Mutations in a nanobody modelled against the bacterial protein Gsl1434

A tryptophan on one strand of Gsl1434 was the most distinctive residue of the site, which also took in a short helix, neighbouring strands and their connecting loops. The binder was a nanobody of 119 residues. All structures and binding outcomes described here came from computation, and none was measured.

Target sequence: MLEYILEFPEQLAGKTPDEIARMIGELPVGWQTETLRKGSKKGQGWVLREYNLEGQPTGRMIRWHPGGGRHGPQPYWRVNTFNGKSDIIC

Starting nanobody sequence: EVQLVESGGGLVQPGGSLRLSCAASGFTIYSFNMSWVRQAPGKGLEWVSYIWGHLDVGNYADSVKGRFTISRDNSKNTLYLQMNSLRAEDTASYYCARRAHGTRYGAVWGQGTLVTVSS

The two are predicted to dock like this:
């Protein structure tokens, strides 16, 4: 499920972190659950980030922002893959 | 030092209830994905339940859905497993575990607590 979401990030549209967490089930080894690290919503949100064996971020990530920041009032998702960032997904 | 200590196991009749506790020290349980795993006598490990870090969302094995509830109390740094409608097949040693993630390798396990369901 997680790799499917990375390939088809539009699957995130209209979903909450709770719904996505239920869809994924168990987070794969190498992935970590975090909160937003920057901005007015630091410590909030929900971030899934992949790390390599040396403890460094790989660049792959799924991020949920609660809204009310620089992209307007609506919550949104962003996905980073080796091929770049997705559009903002509401 | 990171430690997990399970408690609350015991002997219970079929249909009964128990609440297991897992006291964590050396880390904040809210920041990690946590799980309950069980091992019936002479059997392999069976995943029971999983709770997401930074959310109050639990996932369950089909064998326990609707009967067991995973939760945590962040102020006590403690993970719980509420077990209702217990059956003989739920007899096992129950372990809590901190799931592996990208900054740390391997799961951290407690010593287990024994649950026996017998008439």
């Amino acid at each position: 499920m997680l790799e499917y979401i990375l390939e088809f990030p539009e699957q995130l549209a209209g979903k909450t972190p709770d719904e996505i967490a239920r869809m994924i089930g168990e987070l794969p080894v190498g992935w970590q659950t975090e909160t937003l690290r920057k901005g007015s919503k630091k410590g909030q949100g929900w971030v899934l980030r992949e790390y390599n064996l040396e403890g460094q971020p790989t660049g792959r990530m799924i991020r949920w922002h609660p809204g009310g920041g620089r992209h307007g009032p609506q919550p949104y998702w962003r996905v980073n893959t080796f091929n770049g960032k997705s559009d903002i997904i509401c | 030092e990171v430690q997990l200590v399970e408690s609350g196991g015991g002997l219970v009749q079929p249909g009964g209830s128990l609440r297991l506790s897992c006291a964590a020290s050396g880390f904040t349980i809210y920041s990690f994905n946590m799980s309950w795993v069980r091992q019936a006598p002479g059997k392999g490990l069976e995943w029971v339940s999983y709770i997401w870090g930074h959310l109050d969302v639990g996932n369950y094995a089909d064998s326990v859905k609707g009967r067991f509830t995973i939760s945590r109390d962040n102020s006590k740094n403690t993970l719980y497993l509420q077990m209702n409608s217990l059956r003989a097949e739920d007899t096992a040693s129950y372990y809590c575990a901190r799931r592996a993630h990208g900054t740390r390798y391997g799961a951290v396990w407690g010593q287990g607590t024994l649950v026996t369901v017998s008439s």

Residues were numbered sequentially along each chain, without an antibody numbering scheme. In the starting model, the nanobody's CDR2 loop lay across the target's helix and its tryptophan, W46, with CDR1 and CDR3 adding polar contacts. Each mutant was built from and compared with the reference, the best design up to that point. All mutations were in the nanobody.

1. The predicted binding outlook for G53T, N59Y and R99K together was negative. In CDR2, G53 had only grazed target T33 and W46, and N59 had rested against target G25. In CDR3, R99 had formed a salt bridge with target E26. Lysine kept the charge, while threonine and tyrosine added bulk close to the target. Crowding was therefore plausible, but the mutant could not be placed reliably and no single mutation could be blamed.

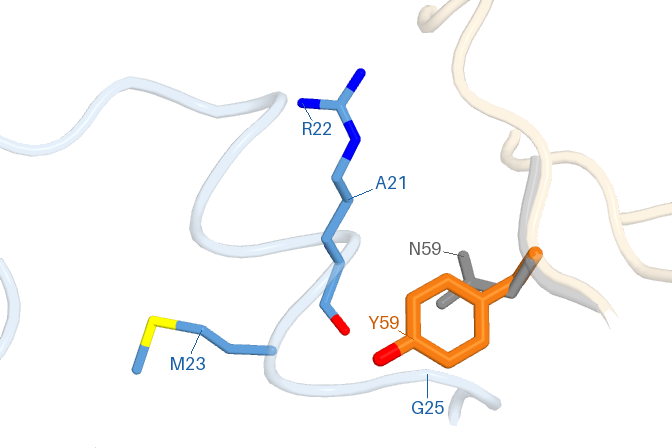
N59Y near target A21, R22, M23 and G25, with the mutant laid onto the reference pose; the old side chain is gray, the new one orange and the target's residues blue. Each close-up shows one of several predicted models, with close polar atoms joined by dashes; the text follows the consensus of the predictions, so the two can differ.

2. The R99E mutant was predicted to bind the target about as tightly as the reference, and was not kept. It put a negative charge where arginine had paired with target E26, a change that would ordinarily be repulsive. No dependable pose emerged to explain the tolerance, but the result suggested that the salt bridge contributed little.

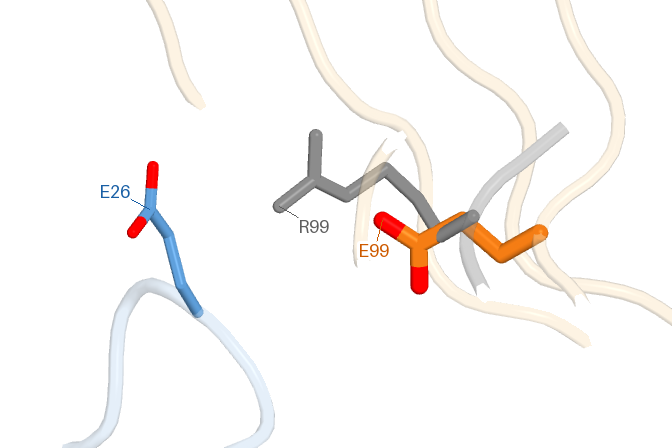
R99E beside target E26.

3. Combining Y50H, W52S and N59Y in CDR2 gave a loss of predicted affinity. Y50 had lain against target G25 and E26 and hydrogen-bonded to the backbone of L27. W52 had packed against target A21, I24, L27, W46 and L48, and bonded to the backbone of A21 and G25. Serine could hardly have covered that hydrophobic patch. However, the pose was uncertain, and the histidine or the tyrosine replacing N59 next to target G25 could also have contributed.

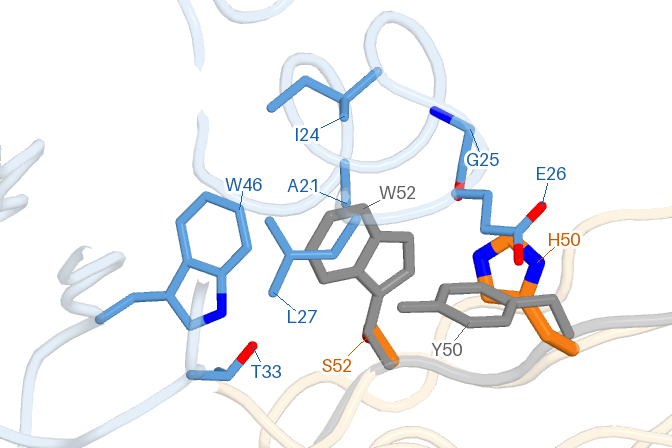
W52S and Y50H, laid onto the reference pose, with target A21, I24, G25, E26, L27, T33 and W46.

4. Modelled binding by the mutant carrying N33F and L55Y trailed that of the reference. N33, in CDR1, had hydrogen-bonded to target T33, which a phenylalanine side chain could not do. L55, in CDR2, had packed against target P17 and W46, where tyrosine may have been too large. With no trustworthy pose, these possibilities were not separated.

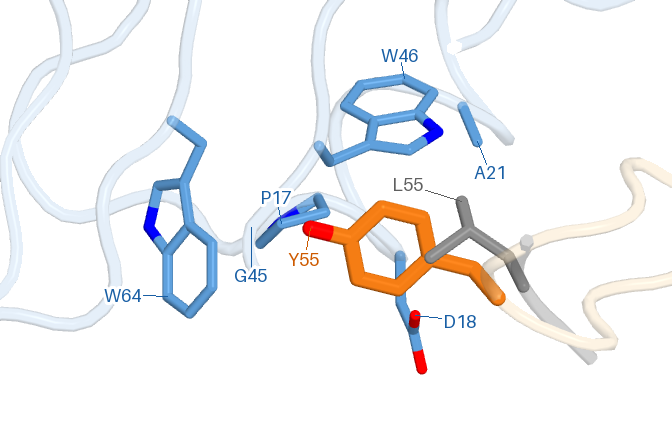
L55Y, laid onto the reference pose, with target P17, D18, A21, G45, W46 and W64.

5. Together, G53R, L55E and G102R were expected to weaken binding. The glycines had made only glancing contact, G53 with target T33 and W46, and G102, in CDR3, with target G30 and N52. Both became long, charged residues, and another charge replaced the leucine against target P17 and W46. The modelling did not settle on a pose, though bulk and charge beside nonpolar surface offered a reasonable explanation.

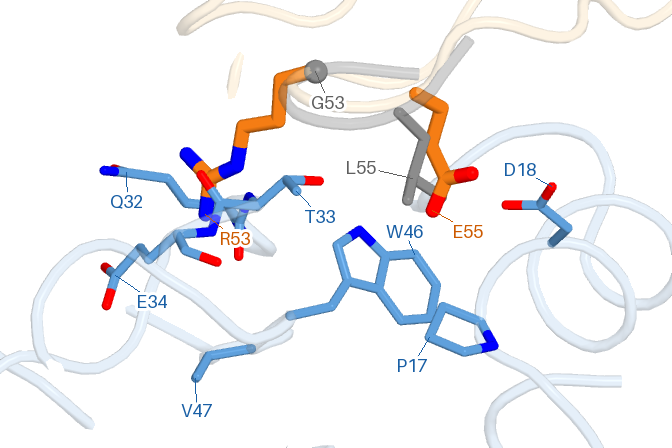
L55E and G53R, laid onto the reference pose, with target P17, D18, Q32, T33, E34, W46 and V47.

6. When N33K was tested alone, the reference remained the better predicted binder. A short amide that hydrogen-bonded to target T33 had been exchanged for a long, positively charged chain. The mutant's position on the target was unresolved, but lysine was presumably a poor fit for a bond made at such short range.

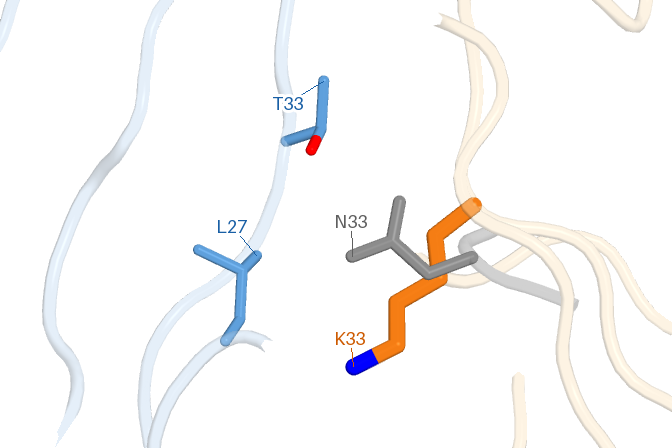
N33K with target L27 and T33.

7. For Y50L with H101T, the predicted binding outlook was positive, and this mutant became the reference. L50 only brushed target L27, giving up the tyrosine's packing and backbone hydrogen bond. In CDR3, T101 packed against target Y51, whereas histidine had packed against and bonded to target Q32. Elsewhere, framework residue W47 met target E26, and N59 gained hydrogen bonds to the backbone of target A21 and G25, while W52 lost its bond to G25. The smaller side chains may have let the nanobody settle differently, although neither was tested alone.

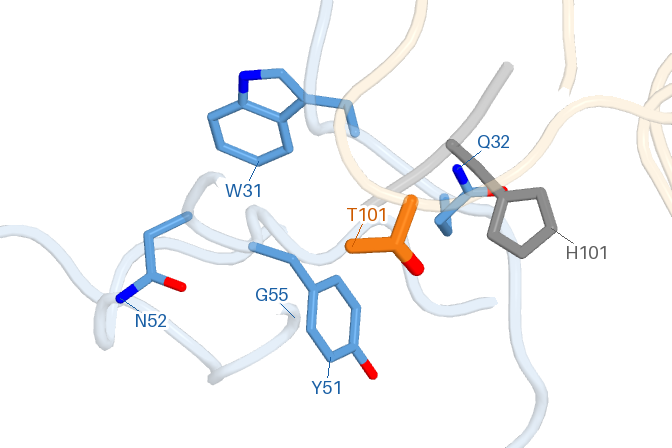
H101T with target W31, Q32, Y51, N52 and G55.

8. The mutant with N59I and T103M was predicted to bind less tightly than the new reference. An isoleucine side chain could not reproduce the hydrogen bonds from N59 to the backbone of target A21 and G25. T103, in CDR3, had made no lasting contact with the target. Position 59 was thus the likelier cause, though this remained an inference without a reliable pose.

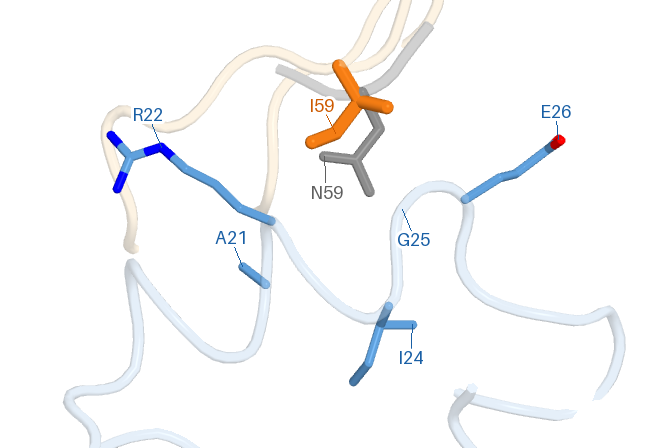
N59I with target A21, R22, I24, G25 and E26.

9. N33L, N59W and T103Y together produced a large loss of predicted affinity. N33 had packed against target L27 and bonded to target T33, and leucine could have preserved only the packing. Tryptophan put a bulky ring where N59 had bonded to the backbone of target A21 and G25, while T103 had no stable contact to lose. No credible pose was obtained, but disturbing both polar anchors at once could have accounted for the size of the effect.

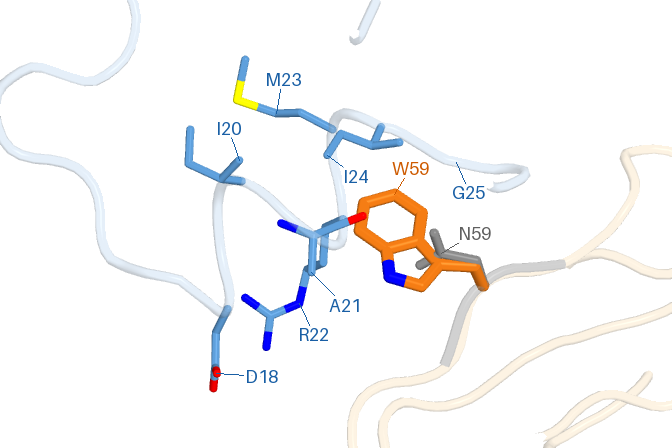
N59W, laid onto the reference pose, with target D18, I20, A21, R22, M23, I24 and G25.

10. Computed binding by the H54F mutant resembled that of the reference, which was retained. In CDR2, histidine had packed against target T35, and phenylalanine extended this contact to T33 and E34. T101 also gained packing on target G30 and a hydrogen bond to Q32. However, N59 lost its bond to the backbone of target G25, and the backbone of A100 lost one to target Q32. The gains and losses appeared to cancel.

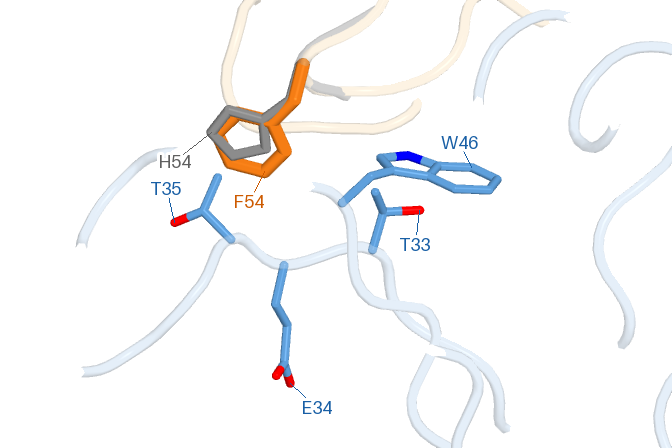
H54F with target T33, E34, T35 and W46.

11. Pairing N33D with H54F was expected to strengthen binding, and both mutations were carried forward. D33 kept the asparagine's packing on target L27 and its hydrogen bond to target T33, and added a bond to the T33 backbone. F54 again spanned target T33, E34 and T35. R99 gained a bond to the backbone of target P28, while the A100 bond to target Q32 was lost. Because H54F alone had been neutral, the gain pointed to aspartate, alone or in concert with phenylalanine. Its short carboxylate was well suited to accepting bonds from both a hydroxyl and a backbone amide.

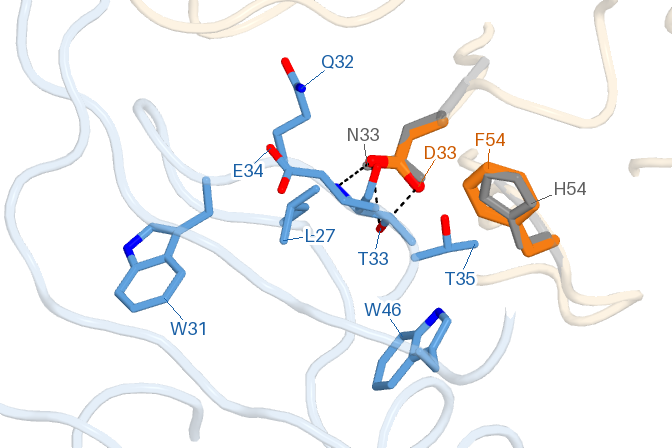
N33D and H54F with target L27, W31, Q32, T33, E34, T35 and W46.

12. With R99N, the reference was matched as a predicted binder and stayed in place. Arginine had packed against target L27 and bonded to the backbone of L27 and P28, whereas asparagine scarcely reached L27. Nanobody R104 also lost its packing on target V29. These losses did not explain the unchanged outcome, which nevertheless agreed with the earlier tolerance of R99E.

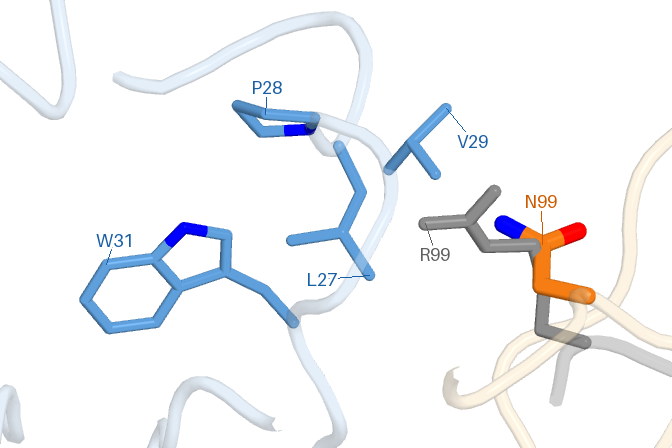
R99N with target L27, P28, V29 and W31.

13. The predicted binding outlook for W52F was favorable, and the mutation was adopted. Phenylalanine retained the tryptophan's packing on target A21, I24, L27 and W46, but no longer reached L48. The contacts alone did not account for the gain. With the indole no longer hydrogen-bonded to the target, a smaller, wholly nonpolar ring may simply have fitted the patch more easily.

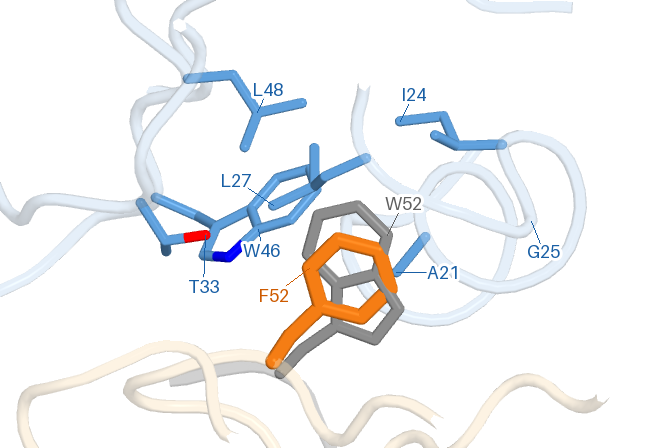
W52F with target A21, I24, G25, L27, T33, W46 and L48.

14. The L55I mutant was predicted to form a tighter complex, and became the reference. Leucine had packed against target P17 and W46, while isoleucine kept only W46. No new contact explained the improvement. Branching nearer the backbone may have suited the loop's shape while preserving a nonpolar surface against the tryptophan.

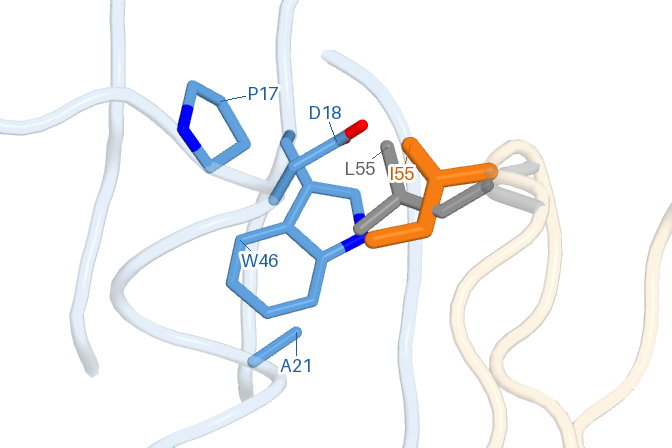
L55I with target P17, D18, A21 and W46.

15. L50M, G53A and A100G together gave a gain in predicted affinity, and all were kept. Flexible methionine packed against target E26 and L27, where leucine had merely skimmed L27. A53 turned the glycine's marginal contacts into packing on target T33 and a backbone hydrogen bond to target W46. In CDR3, G100 gave up a faint contact with target Q32, and T101 regained packing on target Y51. Filling small gaps at positions 50 and 53 seemed a likely cause, but the individual effects were not isolated.

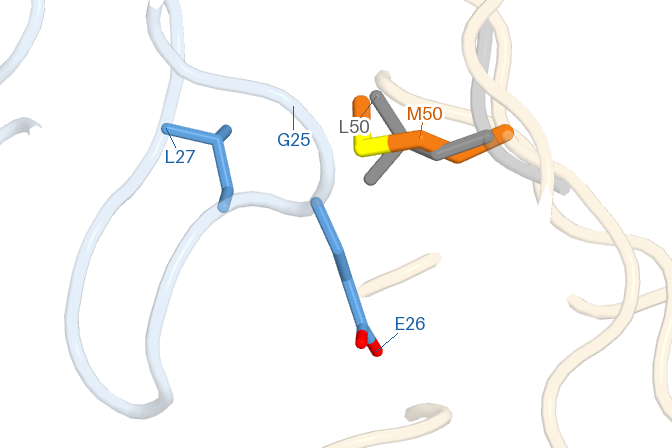
L50M with target G25, E26 and L27.

16. Modelled binding by the T103G mutant was similar to that of the reference, so it was not adopted. Threonine and glycine each made only slight contact with target V29, and T101 lost its packing on target Q32. The side chain at position 103 appeared to matter little at this edge of the interface.

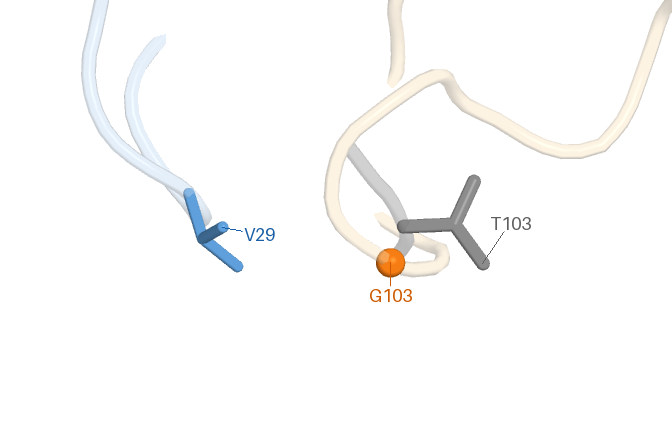
T103G beside target V29.

17. F32Y with T103G was expected to leave binding essentially unchanged, and the reference stood. Neither aromatic residue at position 32, in CDR1, made persistent contact with the target, so the added hydroxyl had no evident partner there. G103 again only grazed target V29, as threonine had.

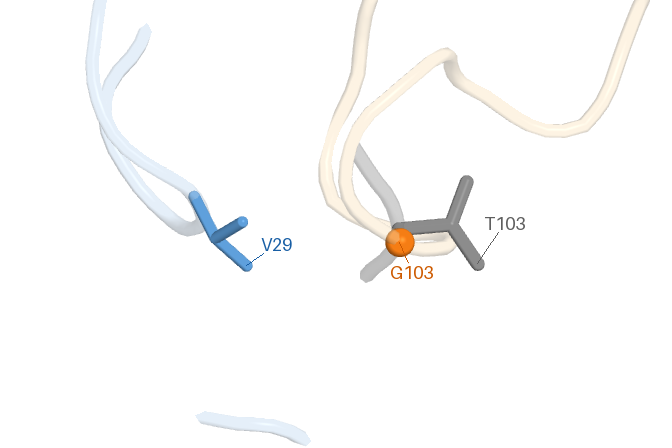
T103G, from the mutant also carrying F32Y, beside target V29.

The best design was mutant 15, which differed from the start by N33D, Y50M, W52F, G53A, H54F, L55I, A100G and H101T. Its interface was modelled with confidence, and its predicted binding was far better than that of the starting nanobody.

Final nanobody sequence: EVQLVESGGGLVQPGGSLRLSCAASGFTIYSFDMSWVRQAPGKGLEWVSMIFAFIDVGNYADSVKGRFTISRDNSKNTLYLQMNSLRAEDTASYYCARRGTGTRYGAVWGQGTLVTVSS

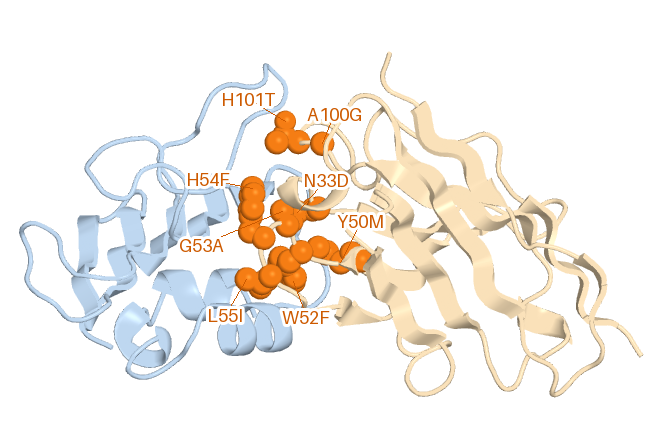
The whole final complex, with the target in pale blue, the nanobody in pale orange and the side chains that differ from the start as orange spheres.

Overall, the predictions favored a closely fitted, largely nonpolar CDR2. Phenylalanine at nanobody position 52 covered target A21, L27 and W46, isoleucine at 55 lay against W46, and V57, which was never varied, rested on the target's helix. Methionine at 50, alanine at 53 and threonine at 101 belonged to favored combinations, without individual proof. Phenylalanine at 54 lay along target T33 to T35 but gave no advantage alone.

The predictions also favored short polar anchors at the sides of this patch: aspartate at nanobody position 33 for target T33, and asparagine at 59 for the backbone of target A21 and G25. Positions 99 and 103 tolerated some substitution, and a salt bridge to target E26 appeared unnecessary. Lysine at 33 was disfavored on its own. On the weaker evidence of combined mutations, the changes to avoid were hydrophobic or bulky residues at 33 and 59, serine at 52, anything larger than alanine at 53, and a charge or large ring at 55.